# Shaping a minibinder against ribosomal RNA small subunit methyltransferase E

Our target was ribosomal RNA small subunit methyltransferase E from Acidaminococcus: MYRFFLGKPFADTLEVTGQDAHHMGHVLRMKVGDEVQIVSLDQIAAVMKITAFSKDAVTLETVRILEENHEPTVRVTLYQGLPKQDKMEWIIQKAIELGISEIQPVSMAHCVVRLDEGKTAKKLERWQKIAEAAAKQSKRDIVPVIKAPLPVALALTSCEADLKLMAYEVEEEGSLRRTLQKTPDAKSIALLIGPEGGISGDEFDLAAAHDWQSVSLGPRILRTETAALAALAAIQYETGNLGG

We started from this 65-residue minibinder: MTVEEYRKKGRAIYDKYIEKGDLVKFQLEALALALKAIAEQPDEIAKIFAIYMKNFTEFYRRRNR

Co-folded model of the target and the binder:
């Protein structure tokens, strides 16, 4: 059953226009009597039935309200140092499948990529489109936001998550597992992953001064895109949101 | 600009984009203004960024998707 996020408040009867109507009628070739899942602007999920097609619209009527929840019980924000090439797009797509709540790109000392305003606008538009597609495909109840890139200092000092983690390659004492086990009641988790060149010493010191906890992801060196996904998967597993 | 001037201009940006729900354009314009305000009022970083984040959160919750 296809799932659509509508920009309208819930009502027992809805008229869908624009891209969603085109997608239902022309791309998916749906028919009167077919059922779809709808998530309204006020976040009510429902099964609705197509009752009419018109030239520019699709009419839906409620079959039943859904009380299902596809969202993790913890809100995880990925603070991702800007990686090279198209790795950011891969990270976005896969992090959404793993239940990320939002992604904060950060400009860090060891980032090779520098974004000017024009390139930032184009990249952010593309990233948000990837996020929308991934959320739809994975049946998320929300579309995670890709935030505009921030300087790392502002990102680290403004974060208010219950638990703030930085994956640091040379960390010898802190483990991700033990840290998660010590804070089982955290409702929001921030996860900092450096770019290919890693987290600088000054960035480490600033993060530590603002209560970011350094954790190891294990004995092997992980590429930045691997580190992001492995850490996220481990968080979701430990918090009961992955593995059944 | 003062923090209060920033608050008003920041809300004007919210109003400019909320009906169309253009989250990307909202973020870019709103963040650029916040960073400018922070540069002019470095002692007020926390307050200015909190105002930005409040408007961002409200916008995100109301947008289509």
């Amino acid at each position: 059953m296809y799932r659509f996020f509508l920009g309208k408040p819930f009502a027992d009867t809805l008229e869908v226009t624009g891209q969603d109507a085109h997608h239902m009628g022309h791309v998916l070739r749906m028919k009167v009597g077919d059922e779809v899942q709808i998530v309204s602007l006020d976040q009510i999920a429902a099964v609705m039935k197509i009752t009419a097609f018109s030239k520019d619209a699709v009419t839906l009527e409620t079959v039943r309200i859904l009380e299902e929840n596809h969202e993790p019980t913890v809100r995880v924000t990925l603070y991702q140092g800007l990686p090279k090439q198209d790795k950011m797009e891969w990270i976005i797509q896969k992090a959404i499948e793993l239940g990320i709540s939002e992604i904060q790109p950060v400009s860090m000392a060891h980032c090779v990529v520098r974004l000017d305003e024009g390139k930032t606008a184009k990249k952010l538009e593309r990233w948000q489109k990837i996020a929308e597609a991934a959320a739809k495909q994975s049946k998320r109840d929300i579309v995670p936001v890709i935030k505009a890139p921030l300087p790392v200092a502002l990102a680290l000092t403004s974060c208010e998550a219950d638990l703030k983690l930085m994956a640091y390659e040379v960390e010898e004492e802190g483990s991700l597992r033990r840290t998660l086990q010590k804070t089982p009641d955290a409702k929001s988790i921030a996860l900092l992953i450096g770019p290919e060149g890693g987290i600088s010493g000054d960035e480490f010191d600033l993060a530590a001064a603002h209560d970011w906890q350094s954790v190891s992801l294990g004995p092997r060196i992980l590429r930045t895109e691997t580190a992001a996904l492995a850490a996220l998967a481990a968080i979701q597993y430990e918090t009961g949101n992955l593995g059944g | 600009m003062t923090v209060e001037e920033y608050r008003k201009k920041g809300r004007a940006i919210y109003d400019k984009y909320i009906e169309k729900g253009d989250l990307v354009k909202f973020q870019l314009e709103a963040l650029a203004l916040a960073l400018k305000a922070i540069a002019e009022q470095p002692d007020e970083i926390a307050k200015i960024f909190a105002i930005y984040m409040k408007n961002f959160t409200e916008f995100y919750r109301r947008r289509n998707r």

Let's begin with the site. It ran from a target helix bearing Ala121, Leu124 and Glu125, across a strand spanning Val145 to Ala148, to a hydrophobic patch at Leu150 and Leu154. The binder met this surface with its second and third helices. All the structures were modeled and all the effects on binding estimated from them, with nothing tested at the bench.

## The second helix and the tail

The first trial was Val24Phe, at a second-helix position that rested against the target's Leu124 and Glu125. Predicted binding was greatly diminished by it, and the variant could not be placed reliably on the target. The aromatic ring was probably too large for the space that valine filled.

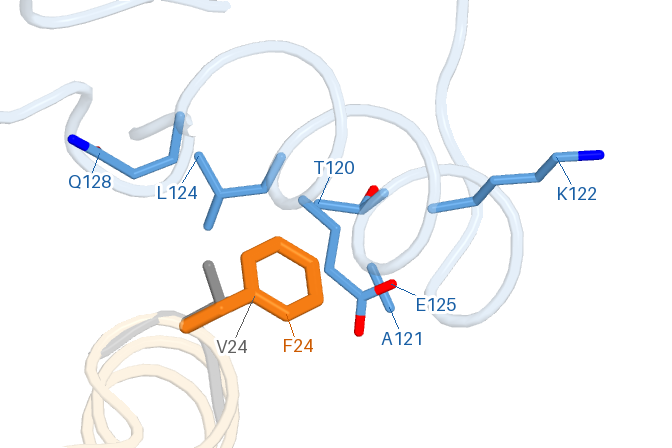
Val24Phe, laid onto the earlier pose near target Leu124 and Glu125, with the old side chain gray, the new one orange and target residues blue. These views use one predicted model apiece and draw its polar contacts as dashes; the discussion ignores those that don't recur across predictions.

Next came Arg65Lys, at the tip of the binder's tail, where arginine touched the target's Phe5. Introducing it left the predicted affinity about unchanged. The pose shifted, with lysine still against Phe5 and binder Ile38 now meeting target Leu154. One long, positive side chain apparently served as well as the other.

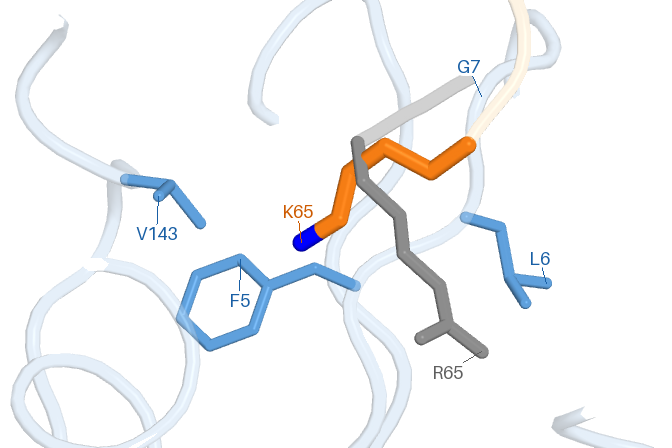
Arg65Lys near target Phe5 and Gly7, with the old binder laid onto the new pose.

Gln27Ile replaced a second-helix glutamine that lay against the target's Lys147 and Ala148 and hydrogen-bonded to the backbone of Ile146 and Ala148. The substitution sharply weakened predicted binding, and no dependable pose emerged. An isoleucine side chain cannot form hydrogen bonds, so it likely left the strand's polar backbone without a partner.

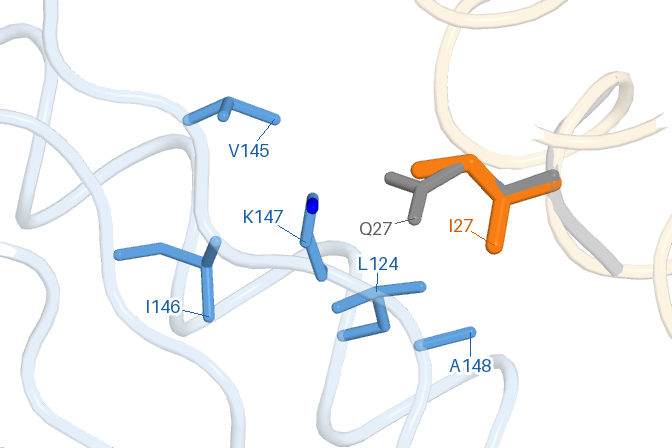
Gln27Ile, laid onto the earlier pose beside target Ile146, Lys147 and Ala148.

One turn along, we come to Leu31Phe, where leucine had leaned on the target's Leu150. Modeled binding was essentially unaffected. The binder adopted a different pose, with the ring against target Thr120, Ala148 and Pro149, which suggested that it accommodated the bulk by moving, for no net gain.

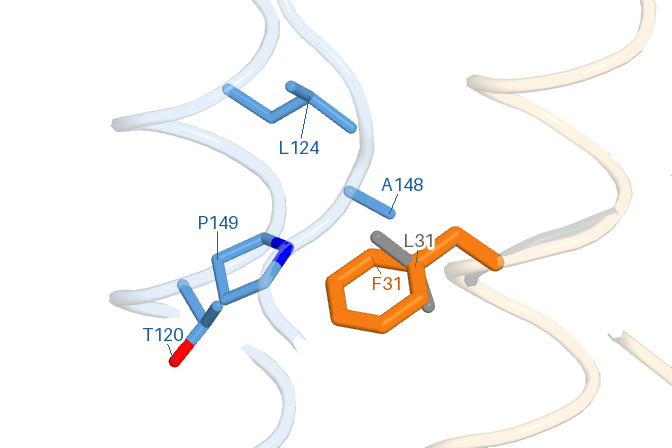
Leu31Phe near target Thr120, Ala148 and Pro149, with the old binder laid onto the new pose.

Leu23Asn+Leu28Met changed two second-helix leucines. Leu23 had grazed the target's Gln128 and Val145, while Leu28 sat against Ala121 and Leu124. Introducing the pair greatly decreased the predicted affinity and left the pose uncertain. Disturbed hydrophobic packing was a plausible cause, though we cannot blame either substitution individually. The starting design remained the running best.

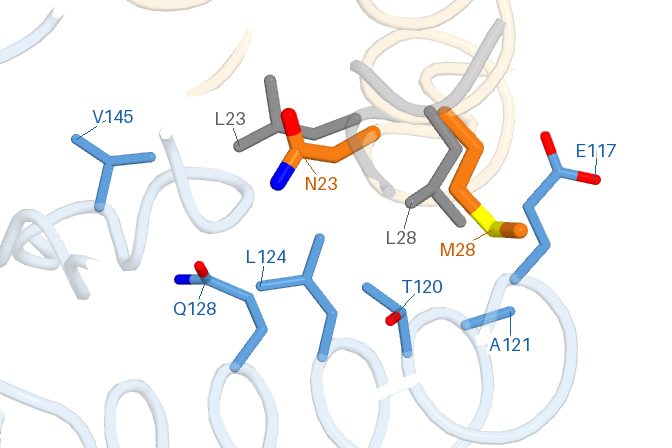
Leu23Asn+Leu28Met, laid onto the earlier pose near target Ala121, Leu124, Gln128 and Val145.

## The face of the third helix

Now to the third helix and Ile45Glu, where isoleucine had contacted the target's Leu154. This substitution strengthened predicted binding and entered the running best. Glutamate kept that contact, while binder Leu28 reached target Thr120 and binder Leu35 reached target Pro151. Isoleucine branches close to the backbone, so a more flexible side chain may have helped the helices settle.

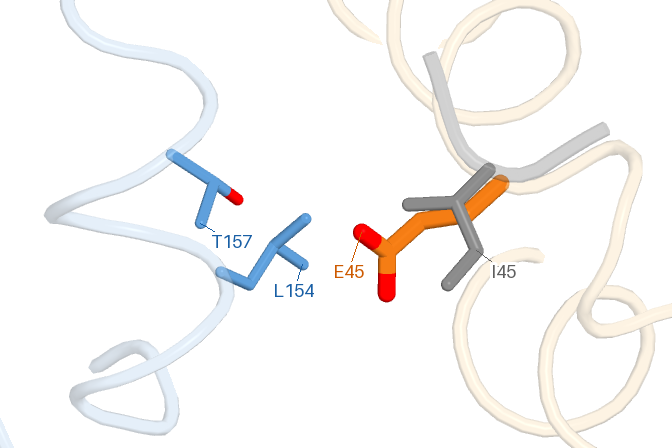
Ile45Glu beside target Leu154 and Thr157.

On that background, consider Phe56Leu, which removed a ring lying against the target's Lys147. Computed binding was largely unaffected, and the substitution was set aside. Leucine still touched Lys147. Binder Leu23 gained contact with target Gln128, and binder Tyr60 with Val143 and Pro144, but the new Thr120 and Pro151 contacts disappeared, perhaps an even trade.

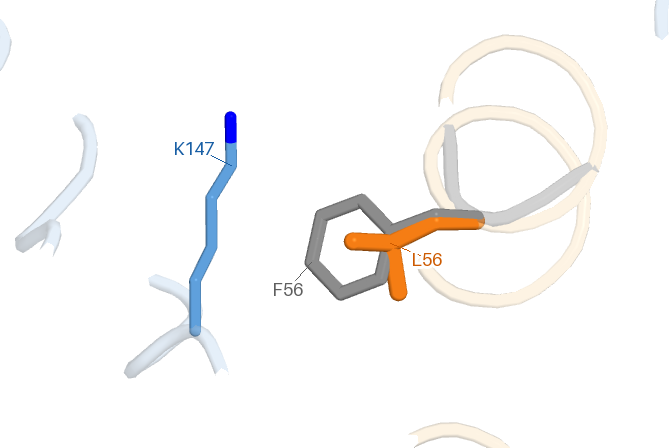
Phe56Leu beside target Lys147, with the old binder laid onto the new pose.

Met53Asp altered a methionine that only brushed the same target lysine. Introducing it increased the predicted affinity, and it joined Glu45 in the running best. Aspartate formed a salt bridge with Lys147, and this pairing of opposite charges was the likely benefit. Binder Ile38 also met target Leu154, and Glu45 hydrogen-bonded to target Thr157.

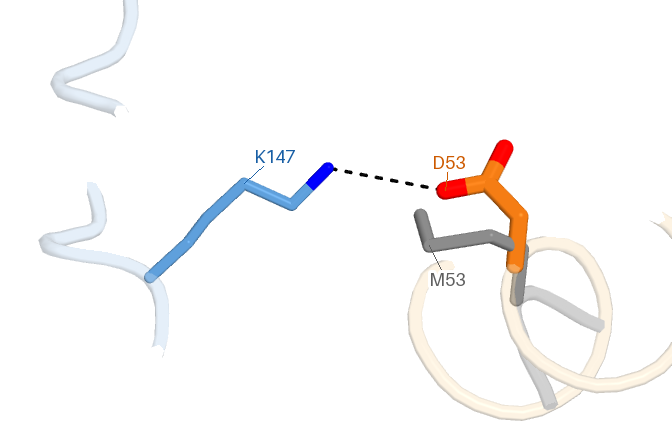
Met53Asp beside target Lys147.

Phe49Tyr added a hydroxyl to the ring covering the target's Leu150, Leu154 and Ser158. It left predicted binding about the same and was not retained. Tyrosine covered the same patch, suggesting that the ring mattered most. Elsewhere, the binder lost its Leu28 contact with Thr120, its Ile38 contact with Leu154 and its hydrogen bond to Thr157.

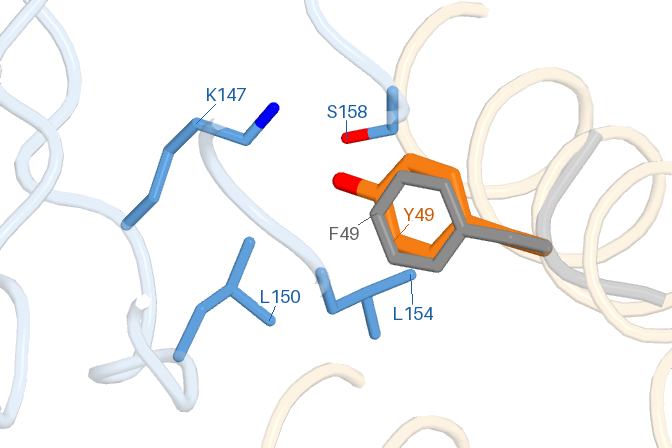
Phe49Tyr among target Lys147, Leu150, Leu154 and Ser158.

## Across both helices

Back on the second helix, take Val24Ser+Leu28Phe. Valine had touched the target's Ala121, Leu124 and Glu125, and leucine its Thr120, Ala121 and Leu124. Predicted binding was severely diminished by the pair. Serine stayed against Leu124 and Glu125 and hydrogen-bonded to the latter's backbone, while phenylalanine lay on Glu117, Thr120 and Ala121. The fit against the target helix may have suffered, but this trial could not separate the two effects.

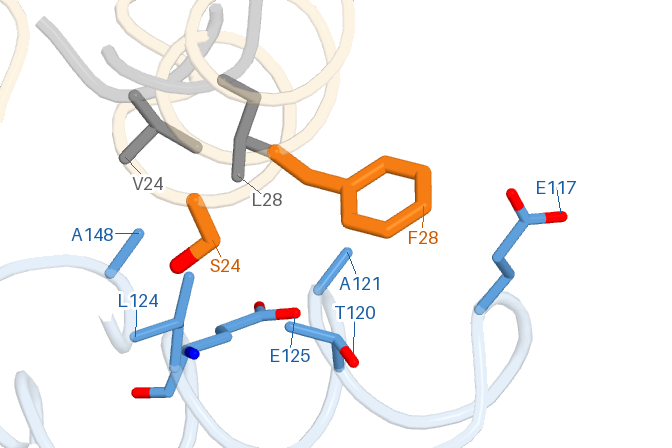
Val24Ser+Leu28Phe facing target Glu117, Thr120, Ala121, Leu124 and Glu125.

Phe49Tyr+Phe56Leu combined two substitutions we have already met. Phe49 lay on the target's Leu150, Leu154 and Ser158, and Phe56 on Val145 and Lys147. Introducing both increased the predicted affinity, and both passed into the running best. Tyrosine kept its patch, leucine touched only Lys147, and binder Leu28 lost target Thr120, so the contacts did not explain the gain. Neither substitution had helped alone, although Phe56Leu had been tried before Asp53 was present.

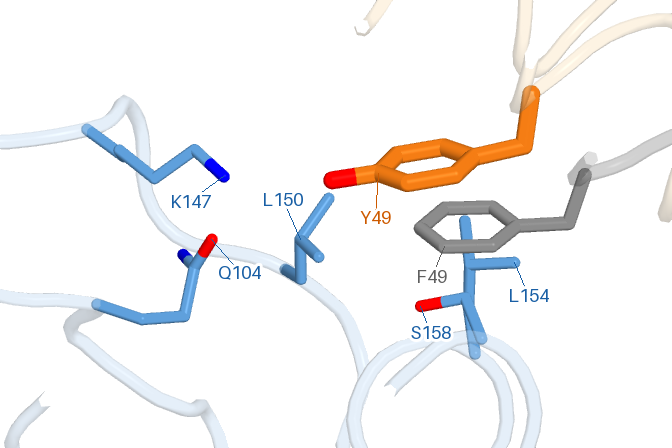
Phe49Tyr, from the paired substitution, near target Lys147, Leu150, Leu154 and Ser158.

Glu45Met revisited the glutamate that touched the target's Leu154 and hydrogen-bonded to Thr157. It left modeled binding roughly unchanged, so glutamate stayed. Methionine kept the Leu154 contact without the hydrogen bond, and binder Leu31 lost contact with target Ala148. We can infer that the earlier advantage over isoleucine owed more to shape or helix preference than to charge.

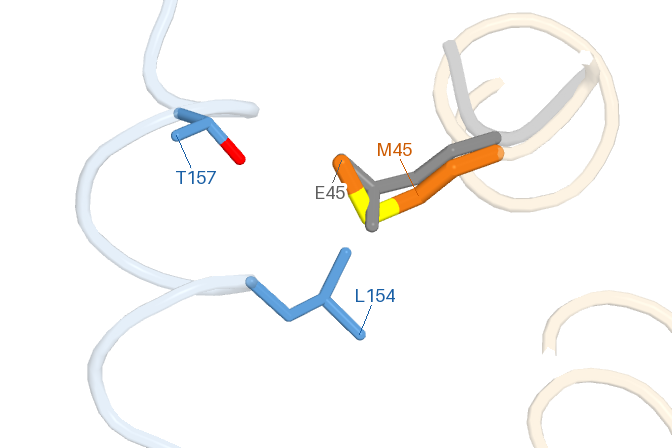
Glu45Met beside target Leu154 and Thr157.

## The end of the third helix and the target's helical flank

Here we examine Arg62Glu, near the end of the third helix, where arginine had skimmed the target's Leu41. Predicted binding was enhanced by it, and it was carried forward. Glutamate had no lasting contact with the target, but binder Tyr60 gained a hydrogen bond to target Gln128 and binder Val24 met Ala121, while binder Leu31 lost Ala148. The benefit was presumably indirect, perhaps through overall charge or a small adjustment of the helix.

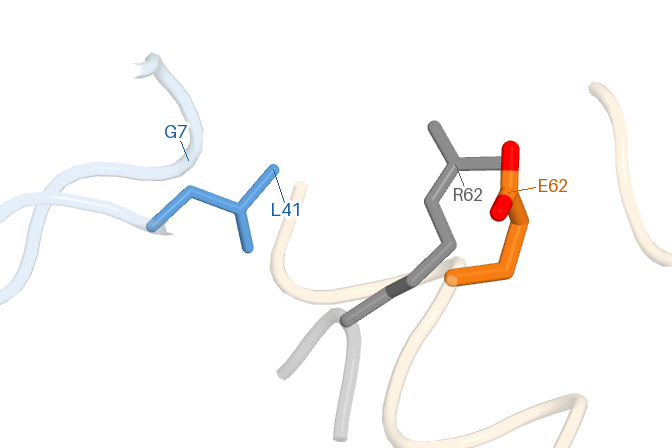
Arg62Glu with target Gly7 and Leu41.

Next door was Arg63Ala+Asn64Gln. The arginine had formed a salt bridge with the target's Glu132, whereas the asparagine had no regular partner on the target. Introducing the pair left the expected affinity about unchanged, and the running best stood. The salt bridge vanished, and the backbone of Gln64 hydrogen-bonded to that of target Gly7. Either the changes offset each other or the bridge contributed little.

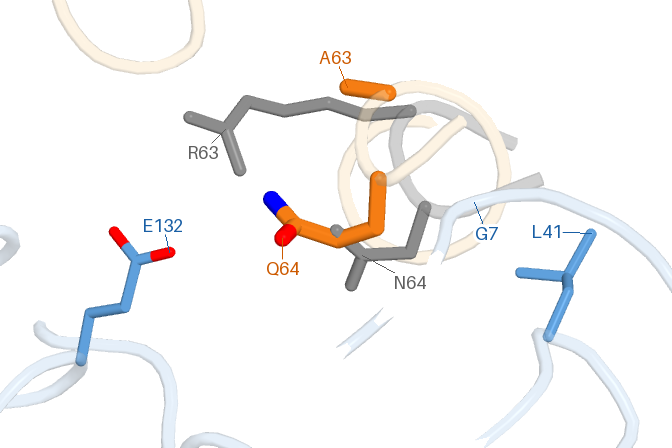
Arg63Ala+Asn64Gln with target Gly7, Leu41 and Glu132.

Leu28Phe, this time alone, replaced the second-helix leucine resting on the target's Thr120 and Ala121. It greatly weakened predicted binding. The ring touched those same residues, but binder Tyr60 lost its hydrogen bond to target Gln128, while binder Arg65 gained one to the backbone of target Phe5. The extra bulk probably disturbed the binder's seating, and could also account for the outcome of Val24Ser+Leu28Phe.

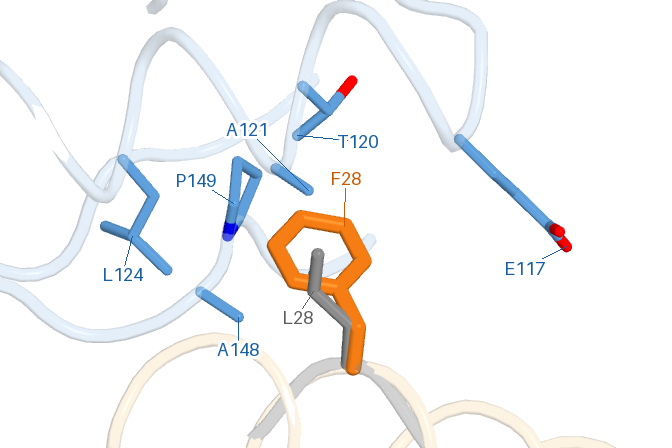
Leu28Phe near target Thr120, Ala121 and Leu124, with the old binder laid onto the new pose.

## The whole interface

The best design overall carried Ile45Glu+Phe49Tyr+Met53Asp+Phe56Leu+Arg62Glu and was predicted to bind far better than the start, with a confidently modeled interface.

Its sequence was: MTVEEYRKKGRAIYDKYIEKGDLVKFQLEALALALKAIAEQPDEEAKIYAIYDKNLTEFYRERNR

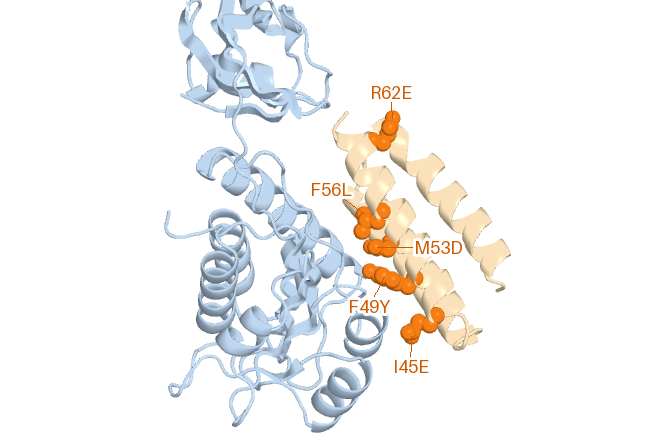
The final complex, with the target pale blue, the binder pale orange and side chains that differ from the start as orange spheres.

So what did this target want? On the binder's second helix, the predictions favored Gln27, whose amide bonded to the target strand's backbone, and the aliphatic Val24 and Leu28 against the target helix. Position 31 accepted either leucine or phenylalanine.

On the third helix, they favored an acidic Asp53 opposite target Lys147 and a flexible glutamate or methionine at position 45 beside target Leu154. An aromatic ring at position 49 covered the hydrophobic patch, faring best as tyrosine paired with Leu56. Glutamate was preferred to arginine at position 62. Binder Tyr60 hydrogen-bonded to target Gln128 and the backbone of Val143, though it was never varied.

The changes to avoid, by these predictions, all lay on the second helix: a bulky ring at position 24 or 28, the Leu23Asn+Leu28Met pair, and a hydrophobic replacement that gave up the hydrogen bonds of Gln27.